Side chain substitutions in a minibinder designed against RlpA

The target is the endolytic peptidoglycan transglycosylase RlpA: MSQSGEASWYSATFQGHPTANGERYDGGALTAAHRTLPLGTYVRVRSLATGKSVVVRINDRGPYVKGRIIDLSYAAAEALGLPDARSMRVQVERVEKTQTGSAEDETLATER

The starting design is an 86-residue minibinder: SKEEIERLIEQIMEIAKGTKAEKPLKKIIKKLKEGGDPKEIAKELKEFEKKDAKNYKEIFKNSPEPVGYAVSLSNVIKELVDLLNQ

Folding the sequences together gives this model.
């Protein structure tokens, strides 16, 4: 299951607002909104412009803008380099949930 | 770009349709279509976006996903504001 489309990210004004799964939005956490994936799903998001990727957990619903497929936490958008990127196009793939959260293969590109 | 502005307007009005945001946004956008100053209109939209983030429960009270719609509306409004201020 792989999906391409545009990403955006939460404004800081939504910090602390309830998400669909009952959590509060935390701009420092690696989370995202998706319209249909089960809450708790982990996905790898890759920026086509920067080549960077990050694994985020789906904890909210949306976006509701045509052509947009995912709304990222601010930390996830930064990890992808999206605020400075020439394009907001991303690829989203569901990943196997790992109980360790180890990022050797899945999130190593998030910082660089 | 004129086409991007029109597309963002369509997206804003689609998200706002049937909500308490529809009439205020329609009024602001009408000023743009009537040749109003883009920078003054961007200011009005920015003020509205701040209200959306604070009042989302009332604006989207009939939605199963009020925060998701509020985030979507905020993002498209900010994009339009950026275009109007260029």
């Amino acid at each position: 299951m792989s999906q391409s489309g545009e990403a955006s990210w939460y404004s800081a004004t939504f910090q602390g607002h309830p998400t669909a799964n009952g959590e509060r939005y935390d701009g420092g956490a690696l989370t995202a909104a998706h319209r249909t994936l089960p809450l708790g799903t982990y996905v790898r998001v890759r920026s086509l412009a920067t080549g960077k990727s990050v694994v985020v957990r789906i904890n909210d619903r949306g976006p509701y803008v045509k052509g947009r497929i995912i709304d990222l936490s601010y930390a996830a958008a930064e990890a992808l380099g999206l605020p400075d990127a020439r394009s907001m196009r991303v690829q989203v793939e569901r990943v196997e949930k790992t109980q360790t959260g180890s990022a050797e293969d899945e999130t190593l590109a998030t910082e660089r | 770009s004129k086409e991007e502005i029109e597309r963002l307007i369509e997206q804003i009005m689609e998200i706002a349709k049937g909500t308490k945001a529809e009439k205020p946004l329609k009024k602001i956008i009408k000023k743009l279509k009537e040749g109003g100053d883009p920078k003054e209109i961007a200011k009005e939209l920015k003020e509205f976006e701040k209200k959306d983030a604070k009042n989302y429960k009332e604006i989207f009270k009939n939605s199963p996903e009020p925060v998701g719609y509020a985030v979507s509306l905020s993002n498209v409004i900010k994009e339009l504001v950026d275009l109007l201020n260029q």

The site on RlpA combines aromatic residues (Tyr10, Phe14, His17), serines (Ser8, Ser11) and a loop carrying Asp60, Arg61, Tyr64, Val65 and Arg68. The binder meets it mainly with helix 4, helped by helices 1 and 3 and a loop. All structures and outcomes here come from computer predictions, not measurements. Each mutant is made from, and compared with, the best design so far.

Problem: Is Asp52→Leu/Lys78→Leu a gain-of-affinity pair of substitutions?

Solution: Yes, predicted affinity improves, and both are carried forward. Binder position 52, in helix 3, has no lasting target contact before or after. In helix 4, Lys78 hydrogen bonds to target Ser11, which leucine only grazes. These contacts do not explain the gain, and neither substitution can be credited alone.

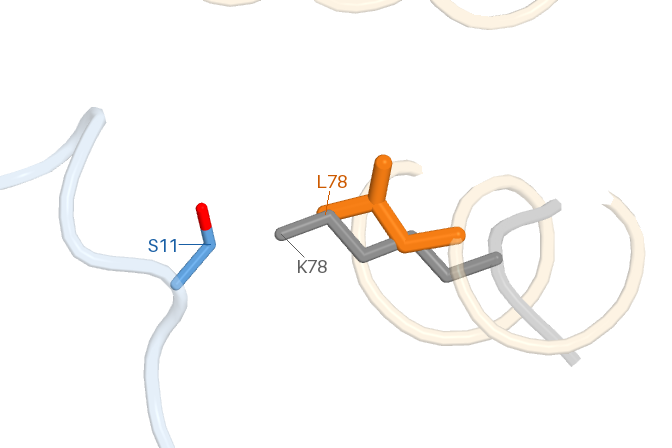
Lys78→Leu beside target Ser11, with the old side chain gray, the new one orange and the target blue. Dashes in these pictures mark polar contacts in a single prediction; the discussion ignores those that don't recur across predictions.

Problem: Does Val71→Ile impair binding to the target?

Solution: Yes, predicted binding is impaired, so valine stays. Both side chains reach from helix 4 to target Tyr10 and Phe14. Isoleucine adds a carbon without gaining a partner, suggesting that valine already fits these rings closely.

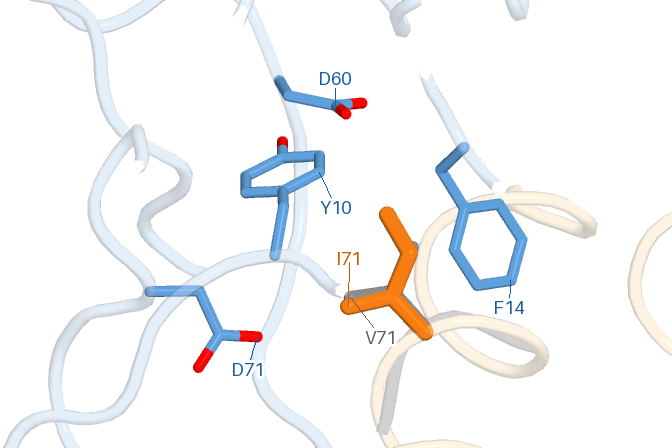
Val71→Ile with target Tyr10, Phe14, Asp60 and Asp71.

Problem: Does Gln11→Phe/Glu65→Asn improve complementarity at the interface?

Solution: No, modelled binding worsens, and the pair is dropped. In helix 1, Phe11 rests on target Val65, which glutamine only brushes. In the binder's loop, Asn65 trades glutamate's packing against target Arg61 and Tyr64 for a hydrogen bond to Tyr64. Binder Ala53 and Tyr56 also lose contacts with target His17. Either substitution could be responsible.

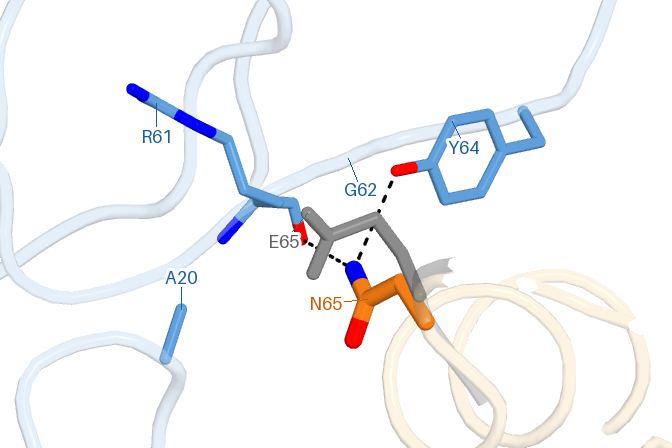
Glu65→Asn with target Ala20, Arg61, Gly62 and Tyr64.

Problem: Compared with the best design so far, does the Glu65→Gln mutant bind better?

Solution: No, predicted binding is on a par, and glutamate stays. Glutamine has the same length and lies against the same target residues, Arg61 and Tyr64. The negative charge therefore seems dispensable, despite the nearby arginine.

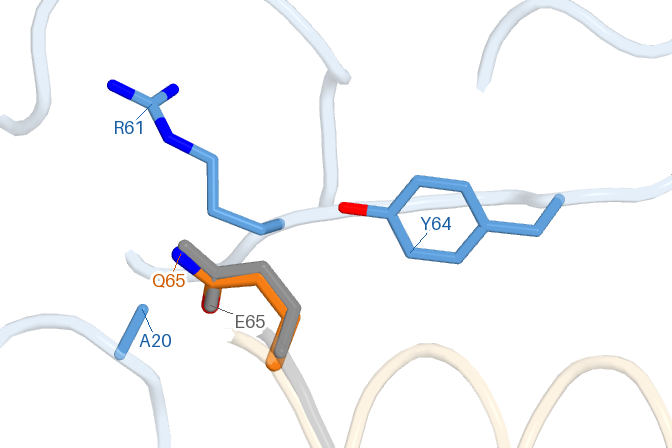
Glu65→Gln with target Ala20, Arg61 and Tyr64.

Problem: After Glu65→Asp/Val67→Tyr, does binding go down?

Solution: Yes, computed binding falls sharply, and neither is kept. The shorter Asp65 packs against and hydrogen bonds to target Tyr64 but loses Arg61. In helix 4, Val67 skims target Pro18 and Asp60, whereas tyrosine presses on both and on Tyr10, Phe14, His17 and Thr19. Broader contact is no guarantee of improvement: the cost may lie in shortening residue 65, burying the tyrosine hydroxyl, or both.

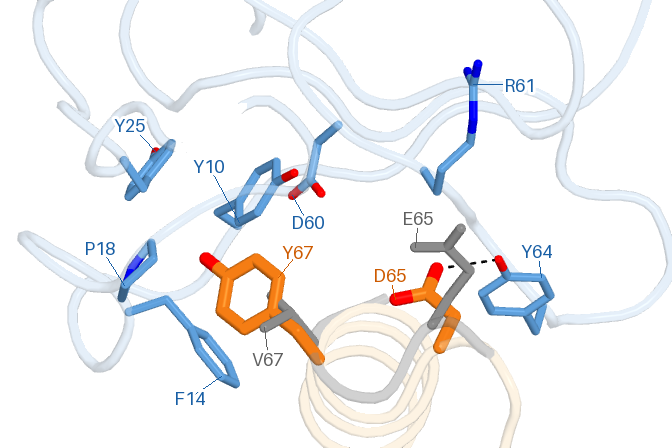
Glu65→Asp/Val67→Tyr with target residues including Tyr10, Phe14, Asp60, Arg61 and Tyr64.

Problem: Does Ser74→Ile/Asn75→Trp confer improved recognition of the target?

Solution: No, predicted recognition is far worse, and both are discarded. In helix 4, Ser74 sits against target Phe14 and Asn75 hydrogen bonds to target Ser8. The mutant cannot be placed reliably, so its contacts are unknown. The larger side chains may simply lack room.

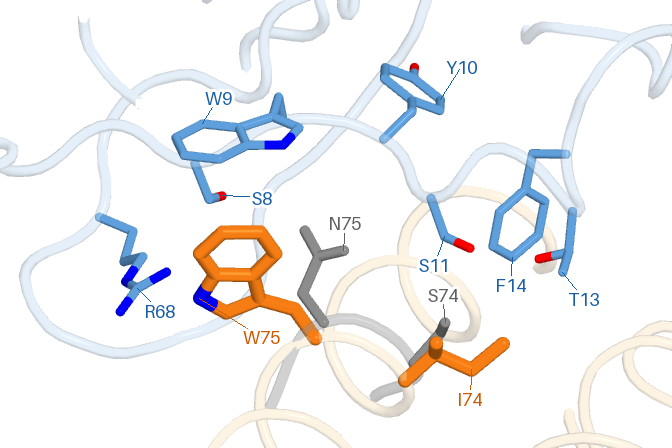
Ser74→Ile/Asn75→Trp with target residues including Ser8, Trp9 and Phe14.

Problem: Does Gly68→Val/Ser74→Gln bring a gain of affinity?

Solution: No, it greatly reduces predicted affinity and is set aside. Gly68, in helix 4, lightly touches target Arg61 and Tyr64, while Ser74 meets target Phe14. The mutant's placement is uncertain. Enlarging either small residue could hold the helix away from the target.

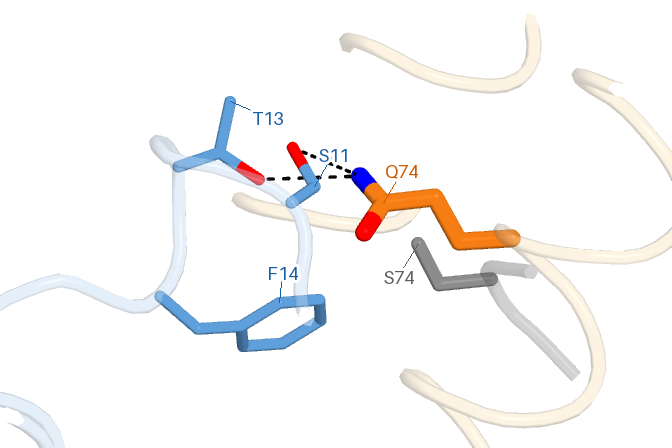
Ser74→Gln with target Ser11, Thr13 and Phe14.

Problem: Does Glu65→Leu/Tyr69→Arg impair binding?

Solution: Yes, modelled binding is severely impaired, and neither is retained. Leu65 still meets target Arg61 and Tyr64, and Arg69, in helix 4, still meets Tyr64, so the contacts leave the decline unexplained. Losing an aromatic partner for Tyr64, or making the binder more positive near Arg61, might contribute.

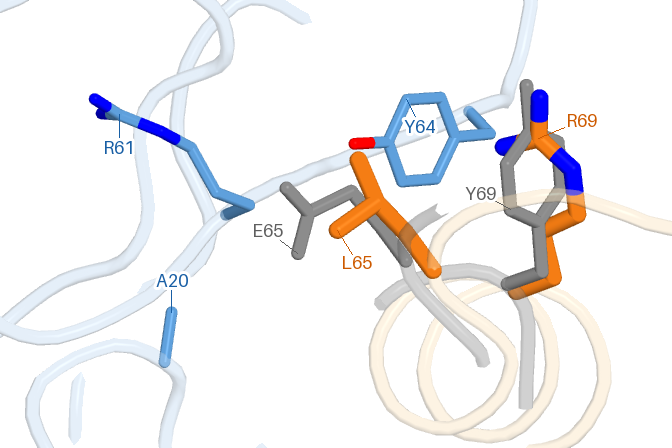
Glu65→Leu/Tyr69→Arg with target Ala20, Arg61 and Tyr64.

Problem: Does Tyr56→His improve complementarity with the target?

Solution: Yes, predicted binding improves, and His56 is carried forward. Tyr56, in helix 3, leans on target His17, whereas histidine makes no persistent target contact. Binder Ala53 now packs against His17 instead. Perhaps the smaller ring lets helix 3 settle more comfortably.

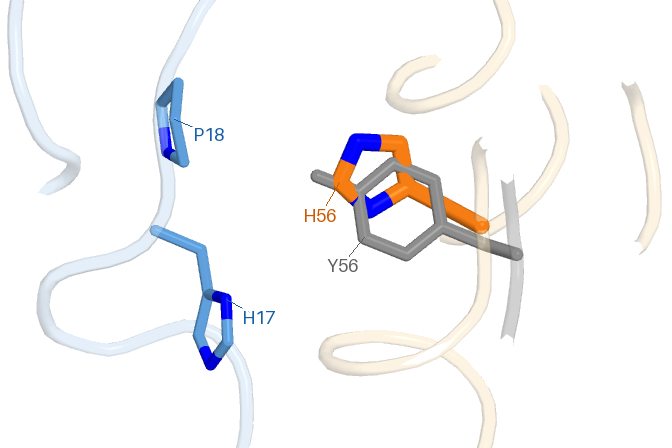
Tyr56→His with target His17 and Pro18.

Problem: Against the best design so far, does the Val76→Tyr mutant show improved binding?

Solution: No, computed binding declines steeply, so valine stays. Both residues pack from helix 4 against target Val65. A compact aliphatic side chain suits that small hydrophobic partner, while the long phenol finds no additional partner and may crowd the interface.

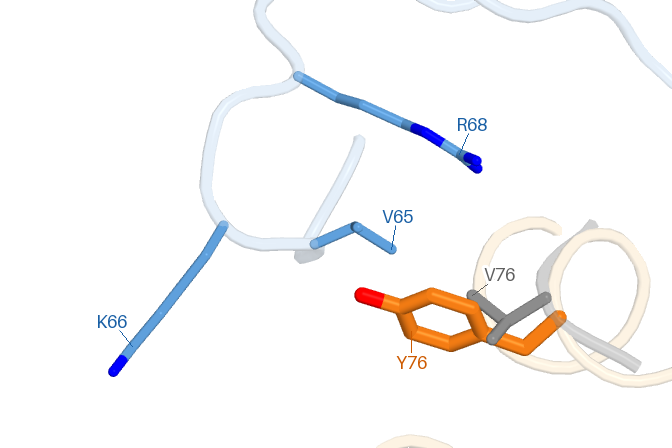
Val76→Tyr with target Val65, Lys66 and Arg68.

Problem: After Gln11→Asp, does binding go down?

Solution: No, predicted binding stays about level, and this mutant is not adopted. Glutamine grazes target Val65 and Lys66, and aspartate grazes only Val65. Such marginal contact may explain why a shorter, charged side chain matters little.

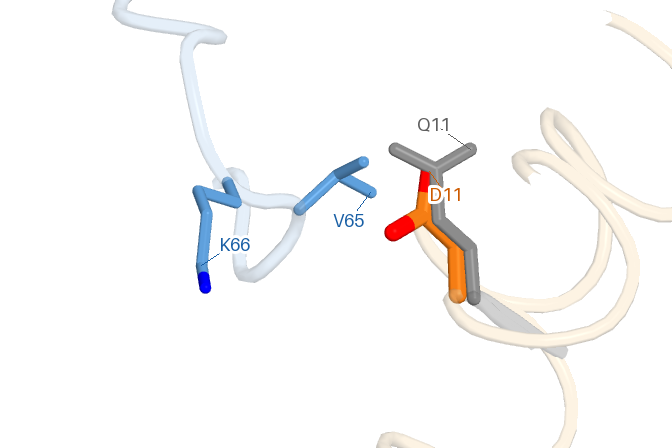
Gln11→Asp with target Val65 and Lys66.

Problem: Does Gln11→Asp/Val67→Phe confer improved recognition of the target?

Solution: Yes, predicted recognition improves, and both are carried forward. Where Val67 makes only glancing contacts, Phe67 nestles against target Tyr10, Phe14, His17, Thr19 and Asp60. Asp11 now rests on target Val65, while binder Ala53 loses its backbone hydrogen bond to His17. Since Gln11→Asp alone changes little, phenylalanine probably supplies the gain by filling an aromatic pocket. Tyrosine reaches similar partners in a much poorer mutant, but that one also carries Glu65→Asp, so the hydroxyl cannot be singled out.

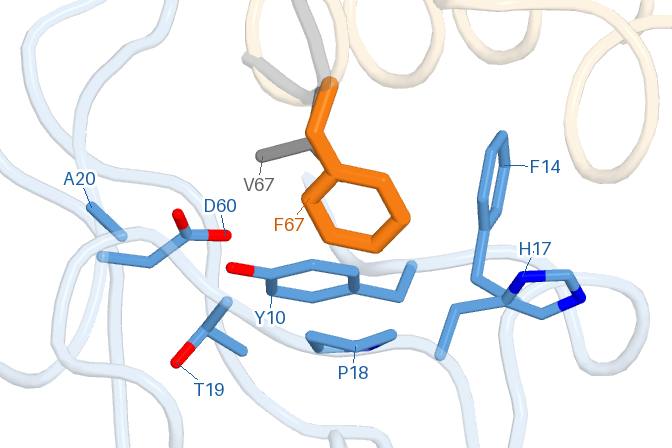
Val67→Phe with target residues including Tyr10, Phe14, His17, Thr19 and Asp60.

Problem: Is Ala70→Phe a gain-of-affinity substitution?

Solution: No, predicted affinity drops greatly, and alanine stays. Both residues touch target Phe14 from helix 4. With phenylalanine, however, binder Ala53 loses Phe14, and binder Glu49 loses the hydrogen bonds it makes to target Ser11 and Thr13 in the best design so far. The ring seems to push helix 3 away.

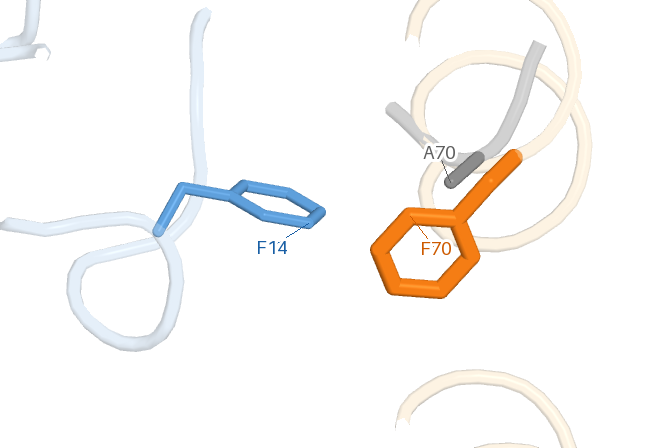
Ala70→Phe with target Phe14.

Problem: Does Glu49→Val/Val76→Met impair binding?

Solution: Yes, modelled binding is impaired, and the pair is dropped. Val49 cannot replace glutamate's hydrogen bonds to target Ser11 and Thr13, and scarcely reaches Thr13. Met76 keeps the contact with target Val65. Elsewhere, binder Asn75 gains a hydrogen bond to the backbone of target Trp9, but Ala53 and Ala70 lose packing against target His17 and Phe14, respectively. The missing Glu49 bonds are a plausible cause, though methionine's size may also matter.

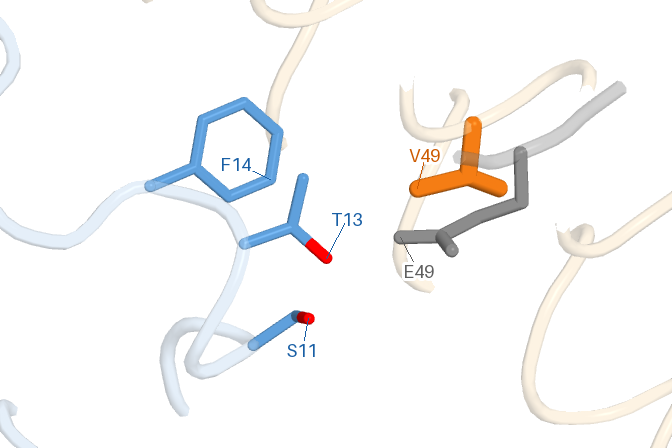
Glu49→Val with target Ser11, Thr13 and Phe14.

Problem: Does Ala70→Met/Val71→Arg improve complementarity at the interface?

Solution: No, predicted binding worsens, and neither is kept. Both positions retain their aromatic partners, and Arg71 adds salt bridges to target Asp60 and Asp71 and a hydrogen bond to the backbone of target Arg61. Yet binder Glu49 and Ala53 lose the same contacts as with Ala70→Phe. Bulk at position 70, or the cost of burying charges, may outweigh the new bonds.

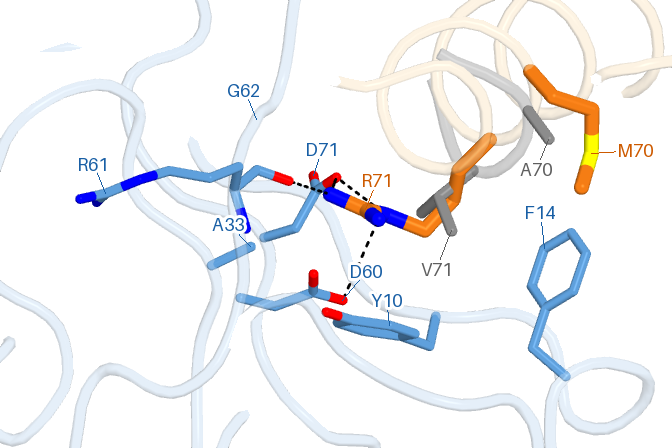
Ala70→Met/Val71→Arg with target residues including Tyr10, Phe14, Asp60, Arg61 and Asp71.

Problem: Compared with the best design so far, does the Gly68→Leu mutant bind better?

Solution: No, computed binding is far weaker, and glycine stays. Glycine just touches target Arg61 and Tyr64, and with leucine no dependable binding arrangement emerges. This echoes the mutant containing Gly68→Val and suggests that helix 4 passes too close to the target loop to fit a bulky side chain.

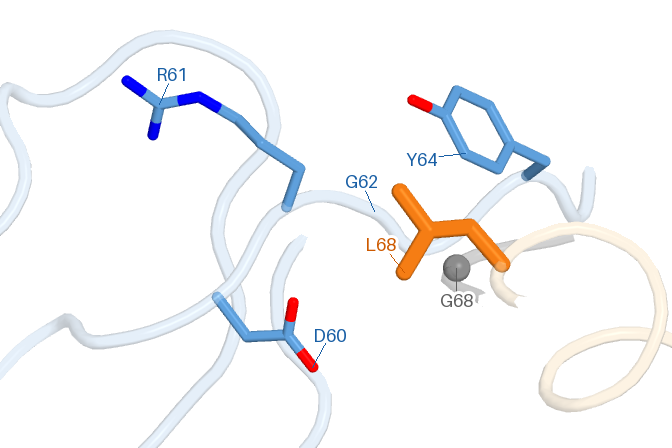
Gly68→Leu with target Asp60, Arg61, Gly62 and Tyr64.

The best design overall carries Gln11→Asp/Asp52→Leu/Tyr56→His/Val67→Phe/Lys78→Leu. It has a confidently modelled interface and is predicted to bind far better than the starting design.

Its sequence is: SKEEIERLIEDIMEIAKGTKAEKPLKKIIKKLKEGGDPKEIAKELKEFEKKLAKNHKEIFKNSPEPFGYAVSLSNVILELVDLLNQ

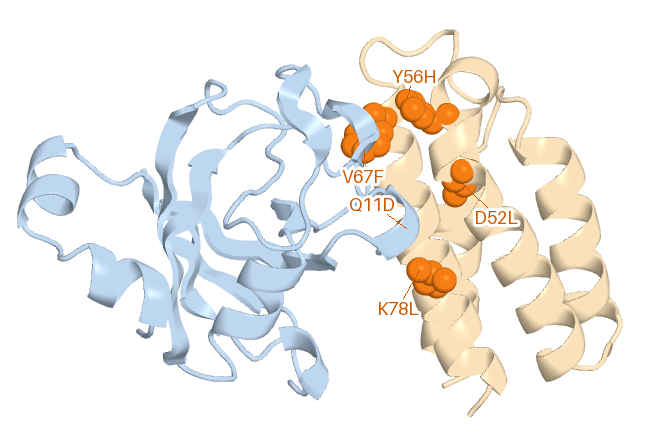
The final complex, with the target pale blue, the binder pale orange and side chains that differ from the start as orange spheres.

Against this target, the predictions favor an interface carried by binder helix 4, with phenylalanine at 67 among target Tyr10, Phe14 and His17, and compact residues nearby: glycine at 68, alanine at 70, and valine at 71 and 76. They also favor keeping Tyr69, Ser74, Asn75 and the hydrogen-bonding Glu49 of helix 3, although that evidence comes only from paired substitutions. Binder Ser72 bonds to the backbone of target Tyr64 and Glu79 pairs with target Arg68, but neither is varied.

Beyond these contacts, the predictions favor histidine over tyrosine at binder position 56 and the leucines at 52 and 78 as a pair. They accept glutamate or glutamine at 65, and glutamine or aspartate at 11. What they most consistently disfavor is extra bulk where helix 4 already lies close to the target.